# A Minibinder on the Surface of a HicB-like Antitoxin

The surface covered here was a mixed one: the exposed edge of a β-strand, offering backbone groups and side chains such as valine and tyrosine, beside a helix carrying leucine, isoleucine, aspartate and lysine. It belonged to a HicB-like antitoxin domain-containing protein from unclassified Candidatus Dependentiae. HicB antitoxins typically neutralize HicA toxins. The binder was a minibinder of 69 residues.

Target sequence: MESKKKYKSLNYYLSLPWTYTVEQVSDKDKNKIYVVRVNELPGICTDATSLDEAIKLIKEPMKAAFEFYMENGEDIPQPVKEEDFKGNIAYRTTSRRHYLISKEAKEKEQSLSQVIDNLIDSALVHKHRSS
Starting binder sequence: EEFIFEDSDGFVYFSFSAESLEEALEILIEMGLMDPETGEITAENLTPKRIEFTEKDGRLFFSFFFERR

The two are predicted to dock like this:
Amino acid sequence: MESKKKYKSLNYYLSLPWTYTVEQVSDKDKNKIYVVRVNELPGICTDATSLDEAIKLIKEPMKAAFEFYMENGEDIPQPVKEEDFKGNIAYRTTSRRHYLISKEAKEKEQSLSQVIDNLIDSALVHKHRSS
Amino acid sequence: EEFIFEDSDGFVYFSFSAESLEEALEILIEMGLMDPETGEITAENLTPKRIEFTEKDGRLFFSFFFERR
């Protein structure tokens, strides 16, 4: 089982499109601390007193995590890529929702897809925007 | 390259990409989102709520999420 795992190089895993969340935290003395977490790697984080240092430092616990996974024969979590999502969605819903979006499409003279896109954008754009 | 959007609930989104961390910091300073002396993420009348970034093909992509006071 474990002898069947084949790993790429450390540089390969470091080059994957990981996503990071940074939290700016103030202590009681109003000093700022920046905590960087790797969203796809559970428990991997670091902190520093400046944003740039925290971003530079996160690579070290990532390297350690990859080495640990490789040493123990574990699967390495991998980030998803936006380009892997082609835009085809198989969606089944209630008659009520189908009626409501169809009614909206007729009223706005839009396609069903346009109505759905607008609803998704209004609900998600301010949370998950990327260029 | 950069994108700024404010929604009706007073949340402000700022996104940009950069070729390096040094360029990203320069952009933040130029936009008034980073204090050049302290390195603190700060902006007049905005509270930072979330900062996200990713790296793809050597470029850094940042998304800042602020709440307007």

In the starting model, the binder's third strand ran along the target's strand. Binder Ile51 and Phe53 formed backbone hydrogen bonds with target Val22 and Tyr20, and Phe53 also covered target Val22, Val36 and Ile55. Binder Leu21 and Leu25 lay against the target helix, Glu55 formed a salt bridge with target Lys59, and the loop residue Ile41 met target Tyr34 and Leu51.

All structures and effects described here were computed by a prediction model, not measured, and may not reflect real binding. Each round tested two mutations together on the best design so far; a design replaced it only if its predicted binding was better.

1. Round 1 combined I51Y and K56R, both in the binder's third strand. Predicted binding was greatly reduced relative to the best design so far, which was kept. Tyr51 preserved the backbone pairing with target Val22 and added contacts with target Gln24 and Leu51, including a hydrogen bond to Gln24. Arg56 gained a salt bridge with target Glu83. However, the binder shifted and its Ile41 lost target Tyr34. The larger tyrosine may have fitted poorly in place of isoleucine.

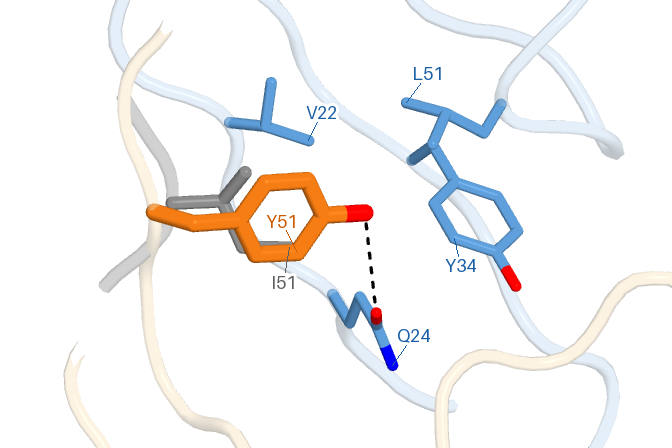
Close-up of I51Y, with the old side chain in gray, the new one in orange and target residues Val22, Gln24, Tyr34 and Leu51 in blue. Only one of the repeated predictions is pictured each time, with dashes for its possible hydrogen bonds; only those that persist from model to model count as bonds in the text.

2. In round 2 the mutations were G39Q, in a loop, and F53H, in the third strand. The design scored below the best so far, which remained in place. Gln39 made a backbone hydrogen bond to target Tyr34, which Gly39 had only grazed. His53 kept its backbone bond with target Tyr20 but lost Val22 and Val36, while binder Ile41 lost target Leu51. Histidine's smaller, more polar ring probably suited those valines less well than phenylalanine.

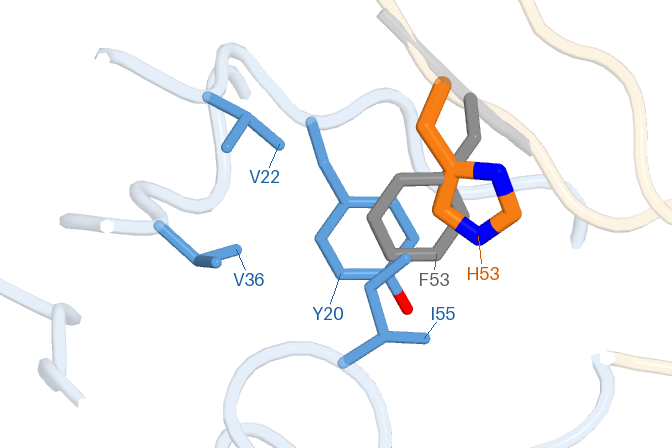
Close-up of F53H with target residues Tyr20, Val22, Val36 and Ile55.

3. F3Y, in the first strand, and I51M, in the third, made up round 3. Predicted binding was essentially unchanged, and the best design so far stayed the same. Tyr3 merely brushed target Ser130, where Phe3 had no steady partner. Met51 retained both the backbone bond and the side-chain contact with target Val22, and extended to Glu23 and Gln24. Binder Ile41 let go of target Tyr34, a loss that may have offset the longer side chain's extra reach.

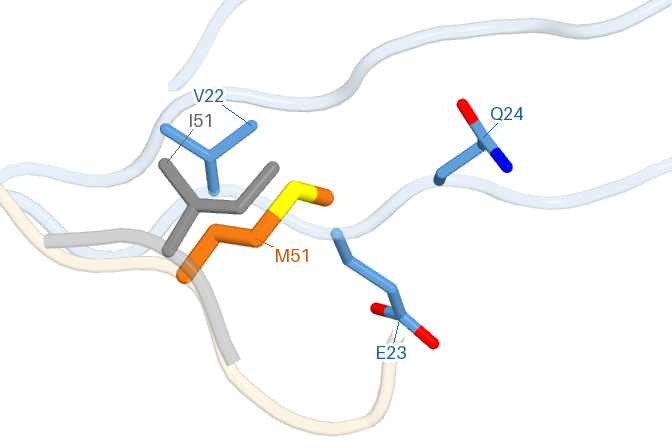
Close-up of I51M with target residues Val22, Glu23 and Gln24.

4. For round 4, Y13F in the second strand was joined by E40V in the loop. The pair was predicted to be neutral, so neither mutation was carried forward. Phe13 rested on target Val125 instead of Lys127, and Val40 still lay against target Lys32, as Glu40 had. The pose moved: binder Asp7 gained a salt bridge with target Arg129, but Ile41 lost its backbone hydrogen bond to target Gln24. These changes may roughly have cancelled out.

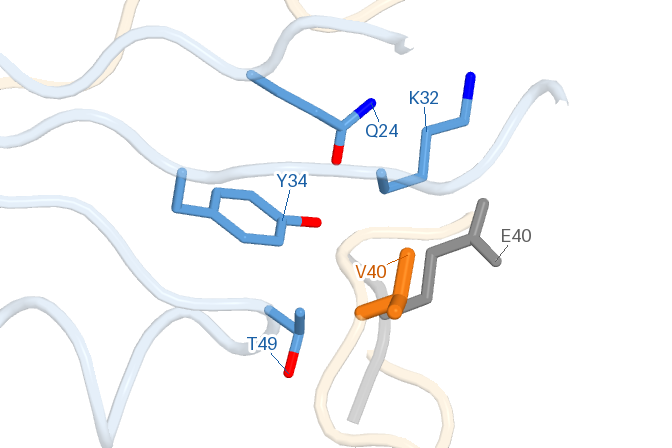
Close-up of E40V with target residues Gln24, Lys32, Tyr34 and Thr49.

5. Round 5 tested E40L and F53V. The modelled interface deteriorated sharply, and the previous best was retained. Leu40 stayed against target Lys32. Val53 kept its backbone bond and packing with target Tyr20 but no longer reached Val22, Val36 or Ile55, plausibly because valine is too small to cover them. The pose also shifted: binder Gly39 gained a backbone hydrogen bond to target Tyr34, while Ile41 lost target Leu51 and Thr54 lost its hydrogen bond to the backbone of target Trp18.

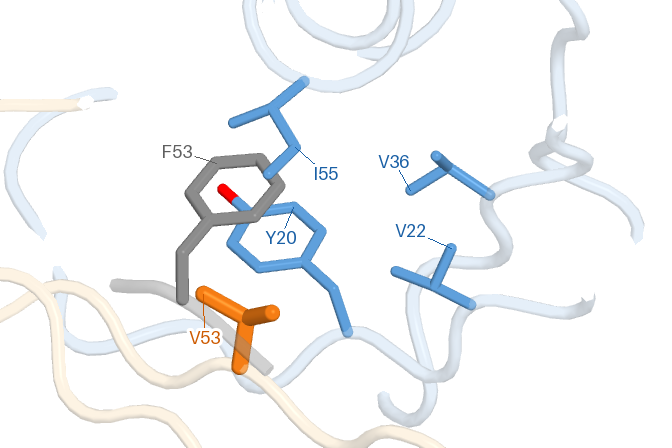
Close-up of F53V with target residues Tyr20, Val22, Val36 and Ile55.

6. The mutations of round 6 were D7Y, in the first strand, and R50D, in the third. Together they were predicted to be strongly deleterious, leaving the best design so far as it was. Residue 7 had no steady target contact before or after. Arg50 had only skimmed target Val22, and Asp50 touched nothing steadily. The pose shifted, with binder Gly39 gaining a backbone hydrogen bond to target Tyr34 and Ile41 losing its packing there. These modest changes do not explain so large a drop.

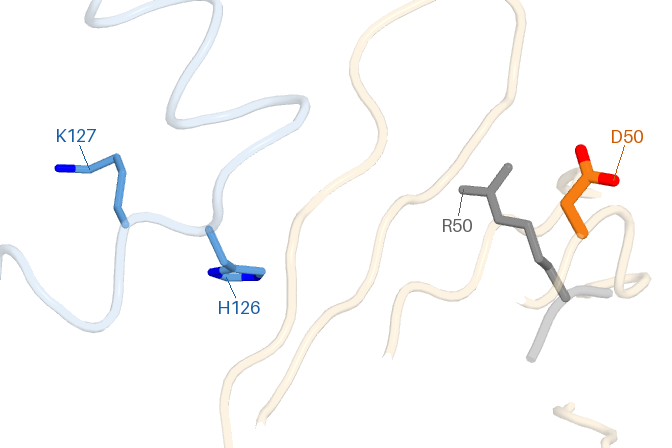
Close-up of R50D with target residues His126 and Lys127.

7. E1L, at the binder's start, accompanied E40V in round 7. This design was predicted to bind less well than the best so far, which was kept. Neither Glu1 nor Leu1 had a steady partner on the target, and Val40 rested on target Lys32 just as Glu40 had. The contacts therefore offer no clear reason for the decline.

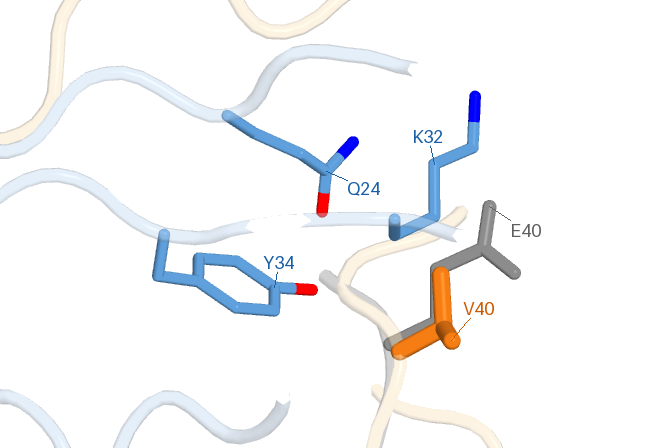
Close-up of E40V with target residues Gln24, Lys32 and Tyr34.

8. Round 8 altered the first helix twice, with L25K and L28F. Predicted binding fell far below that of the best design so far, and both mutations were dropped. Locally, the contacts looked richer: Lys25 added a salt bridge to the packing that Leu25 already had with target Asp52, and Phe28 covered target Leu51, which Leu28 had scarcely reached. Binder Gly39 gained a backbone hydrogen bond to target Tyr34, while Ile41 lost its packing there. The listed contacts do not account for the size of the fall.

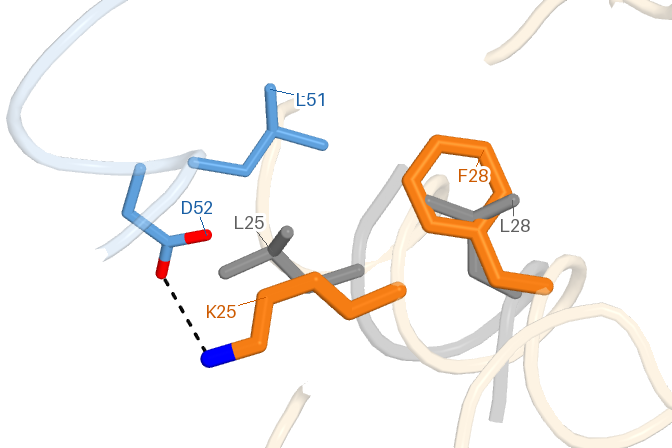
Close-up of L25K and L28F with target residues Leu51 and Asp52.

9. In round 9, F3Q was paired with L25H. The predicted effect was neutral, and the best design so far was unchanged. Residue 3 had no steady contact in either form. His25 stayed against target Asp52 and added a hydrogen bond to it. As the pose shifted, binder Ile51 reached target Leu51, but Leu21 lost Ile55 and Lys56, and Ile41 lost target Tyr34. The new polar contact may have been balanced by this lost packing.

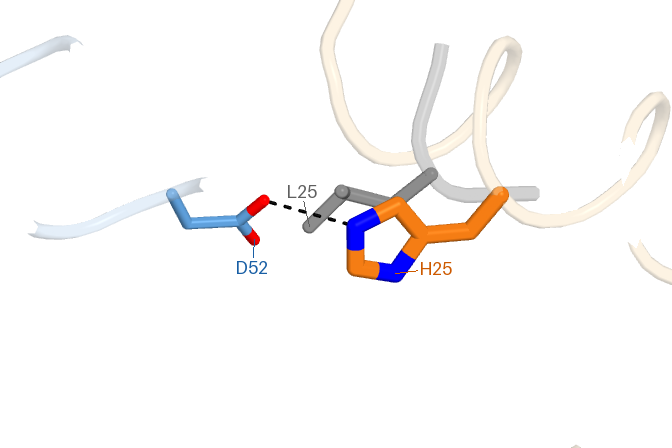
Close-up of L25H with target residue Asp52.

10. I41Y in the loop and T54W in the third strand formed round 10. The design scored below the best so far, which stayed in place. Ile41 had made backbone hydrogen bonds to target Gln24 and Tyr34 and packed against Tyr34 and Leu51. Tyr41 kept its contacts with Tyr34 and packed on Gln24, but lost the bond to Gln24 and the contact with Leu51. Trp54 still covered target Thr19 but lost threonine's side-chain hydrogen bond to the backbone of target Trp18. Losing these bonds may have contributed.

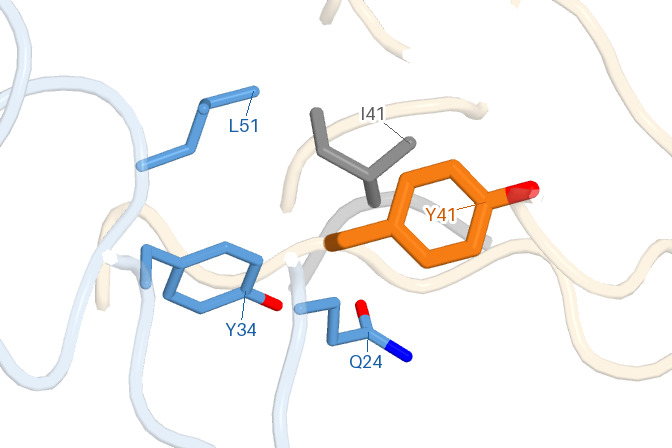
Close-up of I41Y with target residues Gln24, Tyr34 and Leu51.

11. Round 11 brought together Y13F and F53Y. Predicted binding was improved, and both mutations were carried forward in a new best design. Phe13 moved from target Lys127 to Val125. Tyr53 kept the backbone bond with target Tyr20 and packed on Tyr20, Val22 and Ile55, giving up only Val36. Binder Phe5 and Phe65 also gained contacts with target Val125 and His128. Tyrosine probably worked at position 53 because it kept a large aromatic ring there, but the separate contributions are unknown.

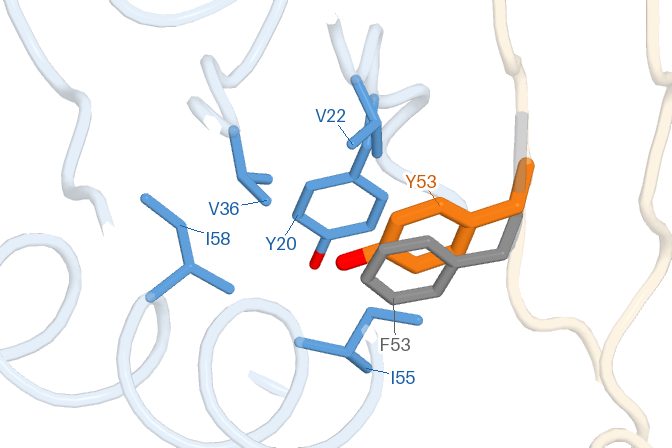
Close-up of F53Y with target residues Tyr20, Val22, Val36, Ile55 and Ile58.

12. G39D and F61Y, the latter in the fourth strand, were the mutations of round 12. The modelled interface deteriorated, and the design from round 11 remained the best so far. Asp39 formed a backbone hydrogen bond to target Tyr34, which Gly39 had barely met; residue 61 had no steady contact in either form. The pose shifted, bringing binder Met34 onto target Leu51 but taking Phe5 off Val125 and His126, and Phe13 off Val125. Those aromatic losses may have contributed, though the cause is uncertain.

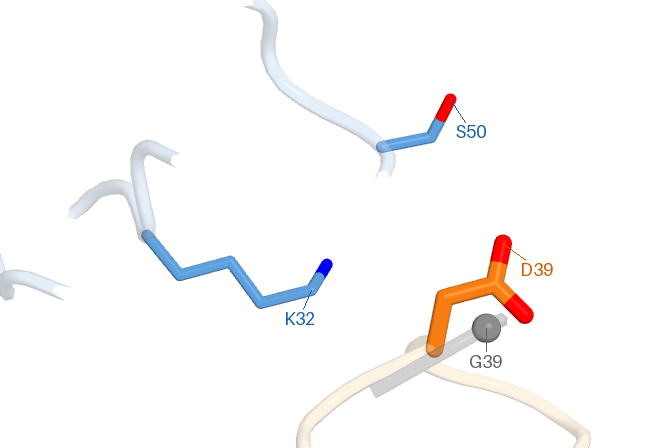
Close-up of G39D with target residues Lys32 and Ser50.

13. Two serines were replaced in round 13, through S15T and S63Q. Predicted binding was about the same, so the best design so far was retained. None of the four side chains had a steady target contact. Elsewhere, binder Phe3 gained target His126 and Ile51 gained Leu51, while Phe5 and Phe13 both lost Val125 and Phe65 lost His128. With both sites away from the interface, a small effect is unsurprising.

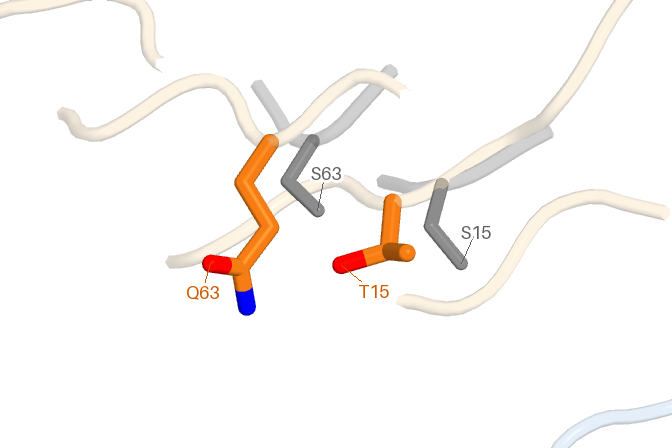
Close-up of S15T and S63Q, where no target residue is close enough to be drawn.

14. Round 14 introduced I41M and E55K. The pair was predicted to weaken binding, and the best design so far did not change. Met41 kept its backbone hydrogen bond to target Tyr34 and its packing there but lost the backbone bond to Gln24. Glu55 had formed a salt bridge with target Lys59; Lys55 lost it and only grazed Pro17 and Trp18. Placing a positive charge where a negative one had faced a lysine was probably unfavorable, even though binder Met34 gained target Leu51.

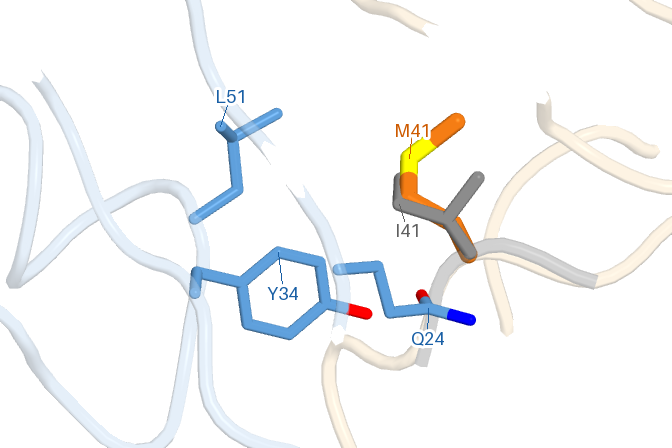
Close-up of I41M with target residues Gln24, Tyr34 and Leu51.

15. M34D in the loop and I51V in the third strand were combined in round 15. The design scored far below the best so far, which was kept. Asp34 lost even Met34's light touch on target Leu51. Val51 held its backbone bond with target Val22, but its side chain packed on Leu51 instead of Val22. The pose shifted; binder Leu21, Lys49 and Arg50 gained contacts, while Phe5 and Phe13 lost theirs with target Val125. A charged aspartate probably suited the neighborhood of Leu51 poorly.

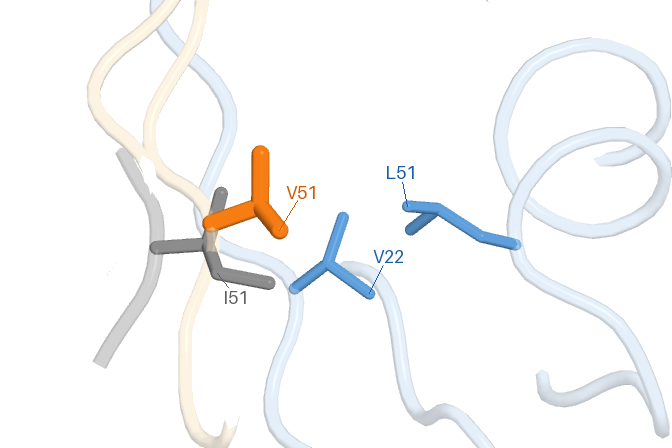
Close-up of I51V with target residues Val22 and Leu51.

16. Round 16 paired L25K with R50F. Predicted binding was reduced, and neither mutation was kept. Lys25 again added a salt bridge with target Asp52. Arg50 had packed on target Thr21 and His128 and hydrogen-bonded to the backbone of His128; Phe50 just skimmed Val22 and Glu23. Phenylalanine cannot replace arginine's charge or hydrogen bonds, which may explain part of the decline. Binder Phe5 and Phe13 also left target Val125, and Lys56 lost a salt bridge with Glu83, although Ile51 gained Leu51.

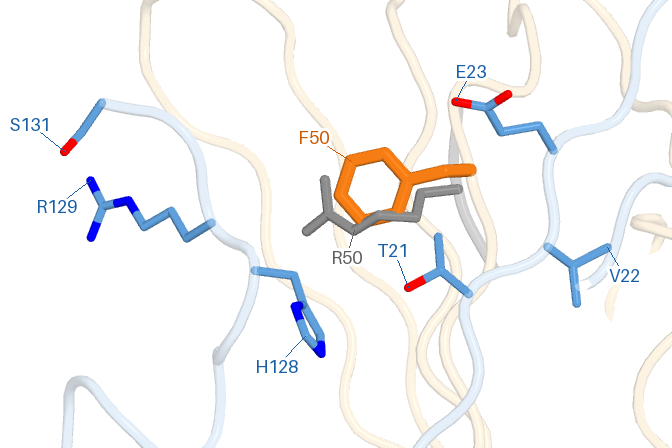
Close-up of R50F with target residues Thr21, Val22, Glu23, His128, Arg129 and Ser131.

17. In round 17, P48H and I51M changed two positions in the third strand. They were predicted to be strongly deleterious together, and the best design so far was retained. Pro48 had lightly touched target Gln24, whereas His48 had no steady partner. Met51 preserved the backbone bond and packing with target Val22 and added Leu51, which binder Met34 also gained. The contacts show too little loss to explain the result.

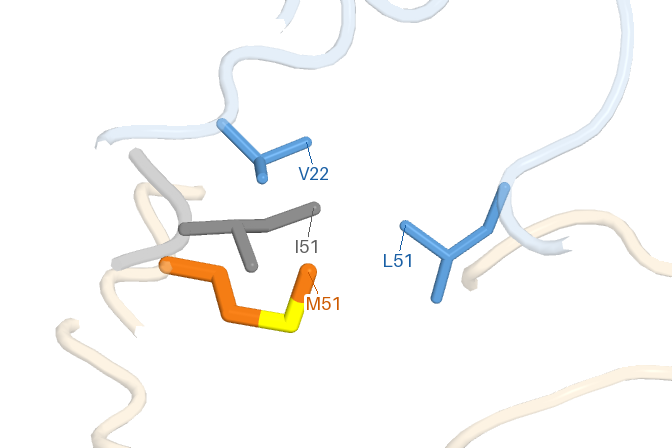
Close-up of I51M with target residues Val22 and Leu51.

18. Y53M, in the third strand, and F65S, in the fourth, were tested in round 18. The modelled interface was much worse than that of the best design so far, which stayed in place. Met53 kept the backbone bond with target Tyr20 and packing on Tyr20 and Ile55 but lost Val22. Ser65 lost Phe65's contact with target His128. Binder Thr54 also lost its hydrogen bond to the backbone of target Trp18. Removing two aromatic rings from the interface probably hurt, though their shares cannot be separated.

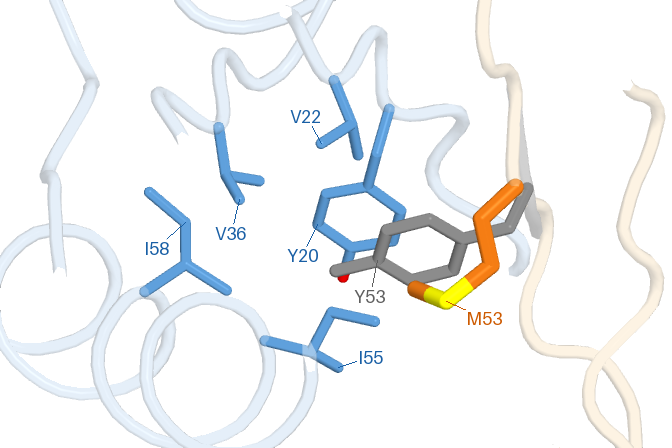
Close-up of Y53M with target residues Tyr20, Val22, Val36, Ile55 and Ile58.

19. Round 19 placed M34Y and E40V in the same loop. The pair was predicted to strengthen binding, and both mutations entered a new best design. Tyr34 of the binder packed on target Leu51 and hydrogen-bonded to Asp52, where Met34 had only grazed Leu51. Val40 gave up Glu40's salt bridge with target Lys32 but still packed on Lys32 and reached target Tyr34. Binder Gly39 gained a backbone bond with Leu51, while Phe5 and Phe13 lost Val125 and Ile41 lost its bond to Gln24. Tyrosine's mix of aromatic and polar character plausibly suited Leu51 and Asp52.

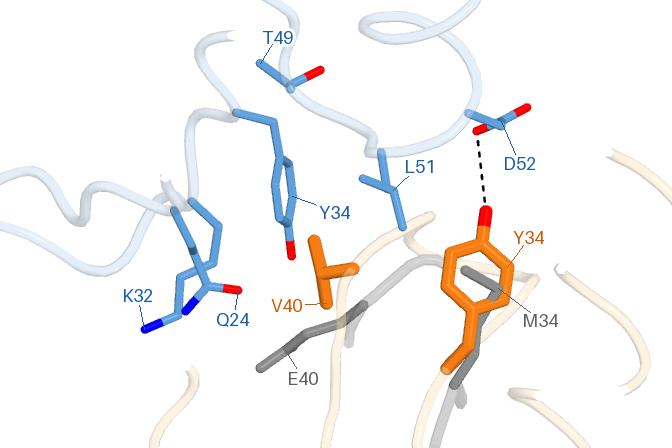
Close-up of E40V and M34Y with target residues Gln24, Lys32, Tyr34, Thr49, Leu51 and Asp52.

The design from round 19 was the overall best, with predicted binding far better than that of the start. It carried four mutations: Y13F, M34Y, E40V and F53Y.

Final binder sequence: EEFIFEDSDGFVFFSFSAESLEEALEILIEMGLYDPETGVITAENLTPKRIEYTEKDGRLFFSFFFERR

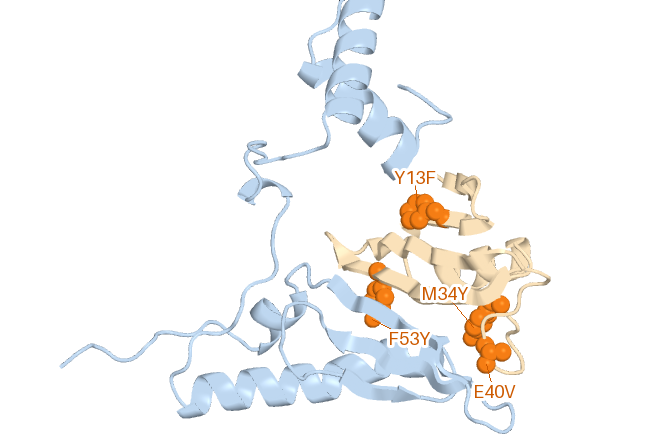
The whole final complex, with the target in pale blue, the binder in pale orange and the side chains that differ from the start as orange spheres.

What this target wants from a binder, as far as the predictions show, is a strand that pairs with its own exposed strand and carries well-matched side chains. Binder position 53 favors a large aromatic residue: phenylalanine and tyrosine served well, while designs with histidine, valine or methionine fell. Position 51 favors isoleucine beside target Val22; tyrosine and valine came with large losses, and methionine gave mixed results. Threonine at 54 can bond to the backbone of Trp18, and glutamate at 55 suits Lys59. Arginine at 50 also appears worth keeping.

Against the target helix, the predictions favor leucine at positions 21 and 25. Adding a charge to meet Asp52 did not help: both designs with lysine at 25 fell, and histidine was neutral. In the loop, tyrosine at 34 can serve both Leu51 and Asp52, and isoleucine at 41 suits Tyr34 and Leu51. Valine at 40 remains uncertain, since its designs were variously neutral, worse and better.

The predictions advise against small or flexible side chains at 53, aspartate at 34, and lysine facing Lys59. They also caution against judging a mutation by its new contacts alone, since several designs gained a salt bridge or hydrogen bond and still declined. Because mutations were always tested in pairs, these preferences are guides, not isolated effects.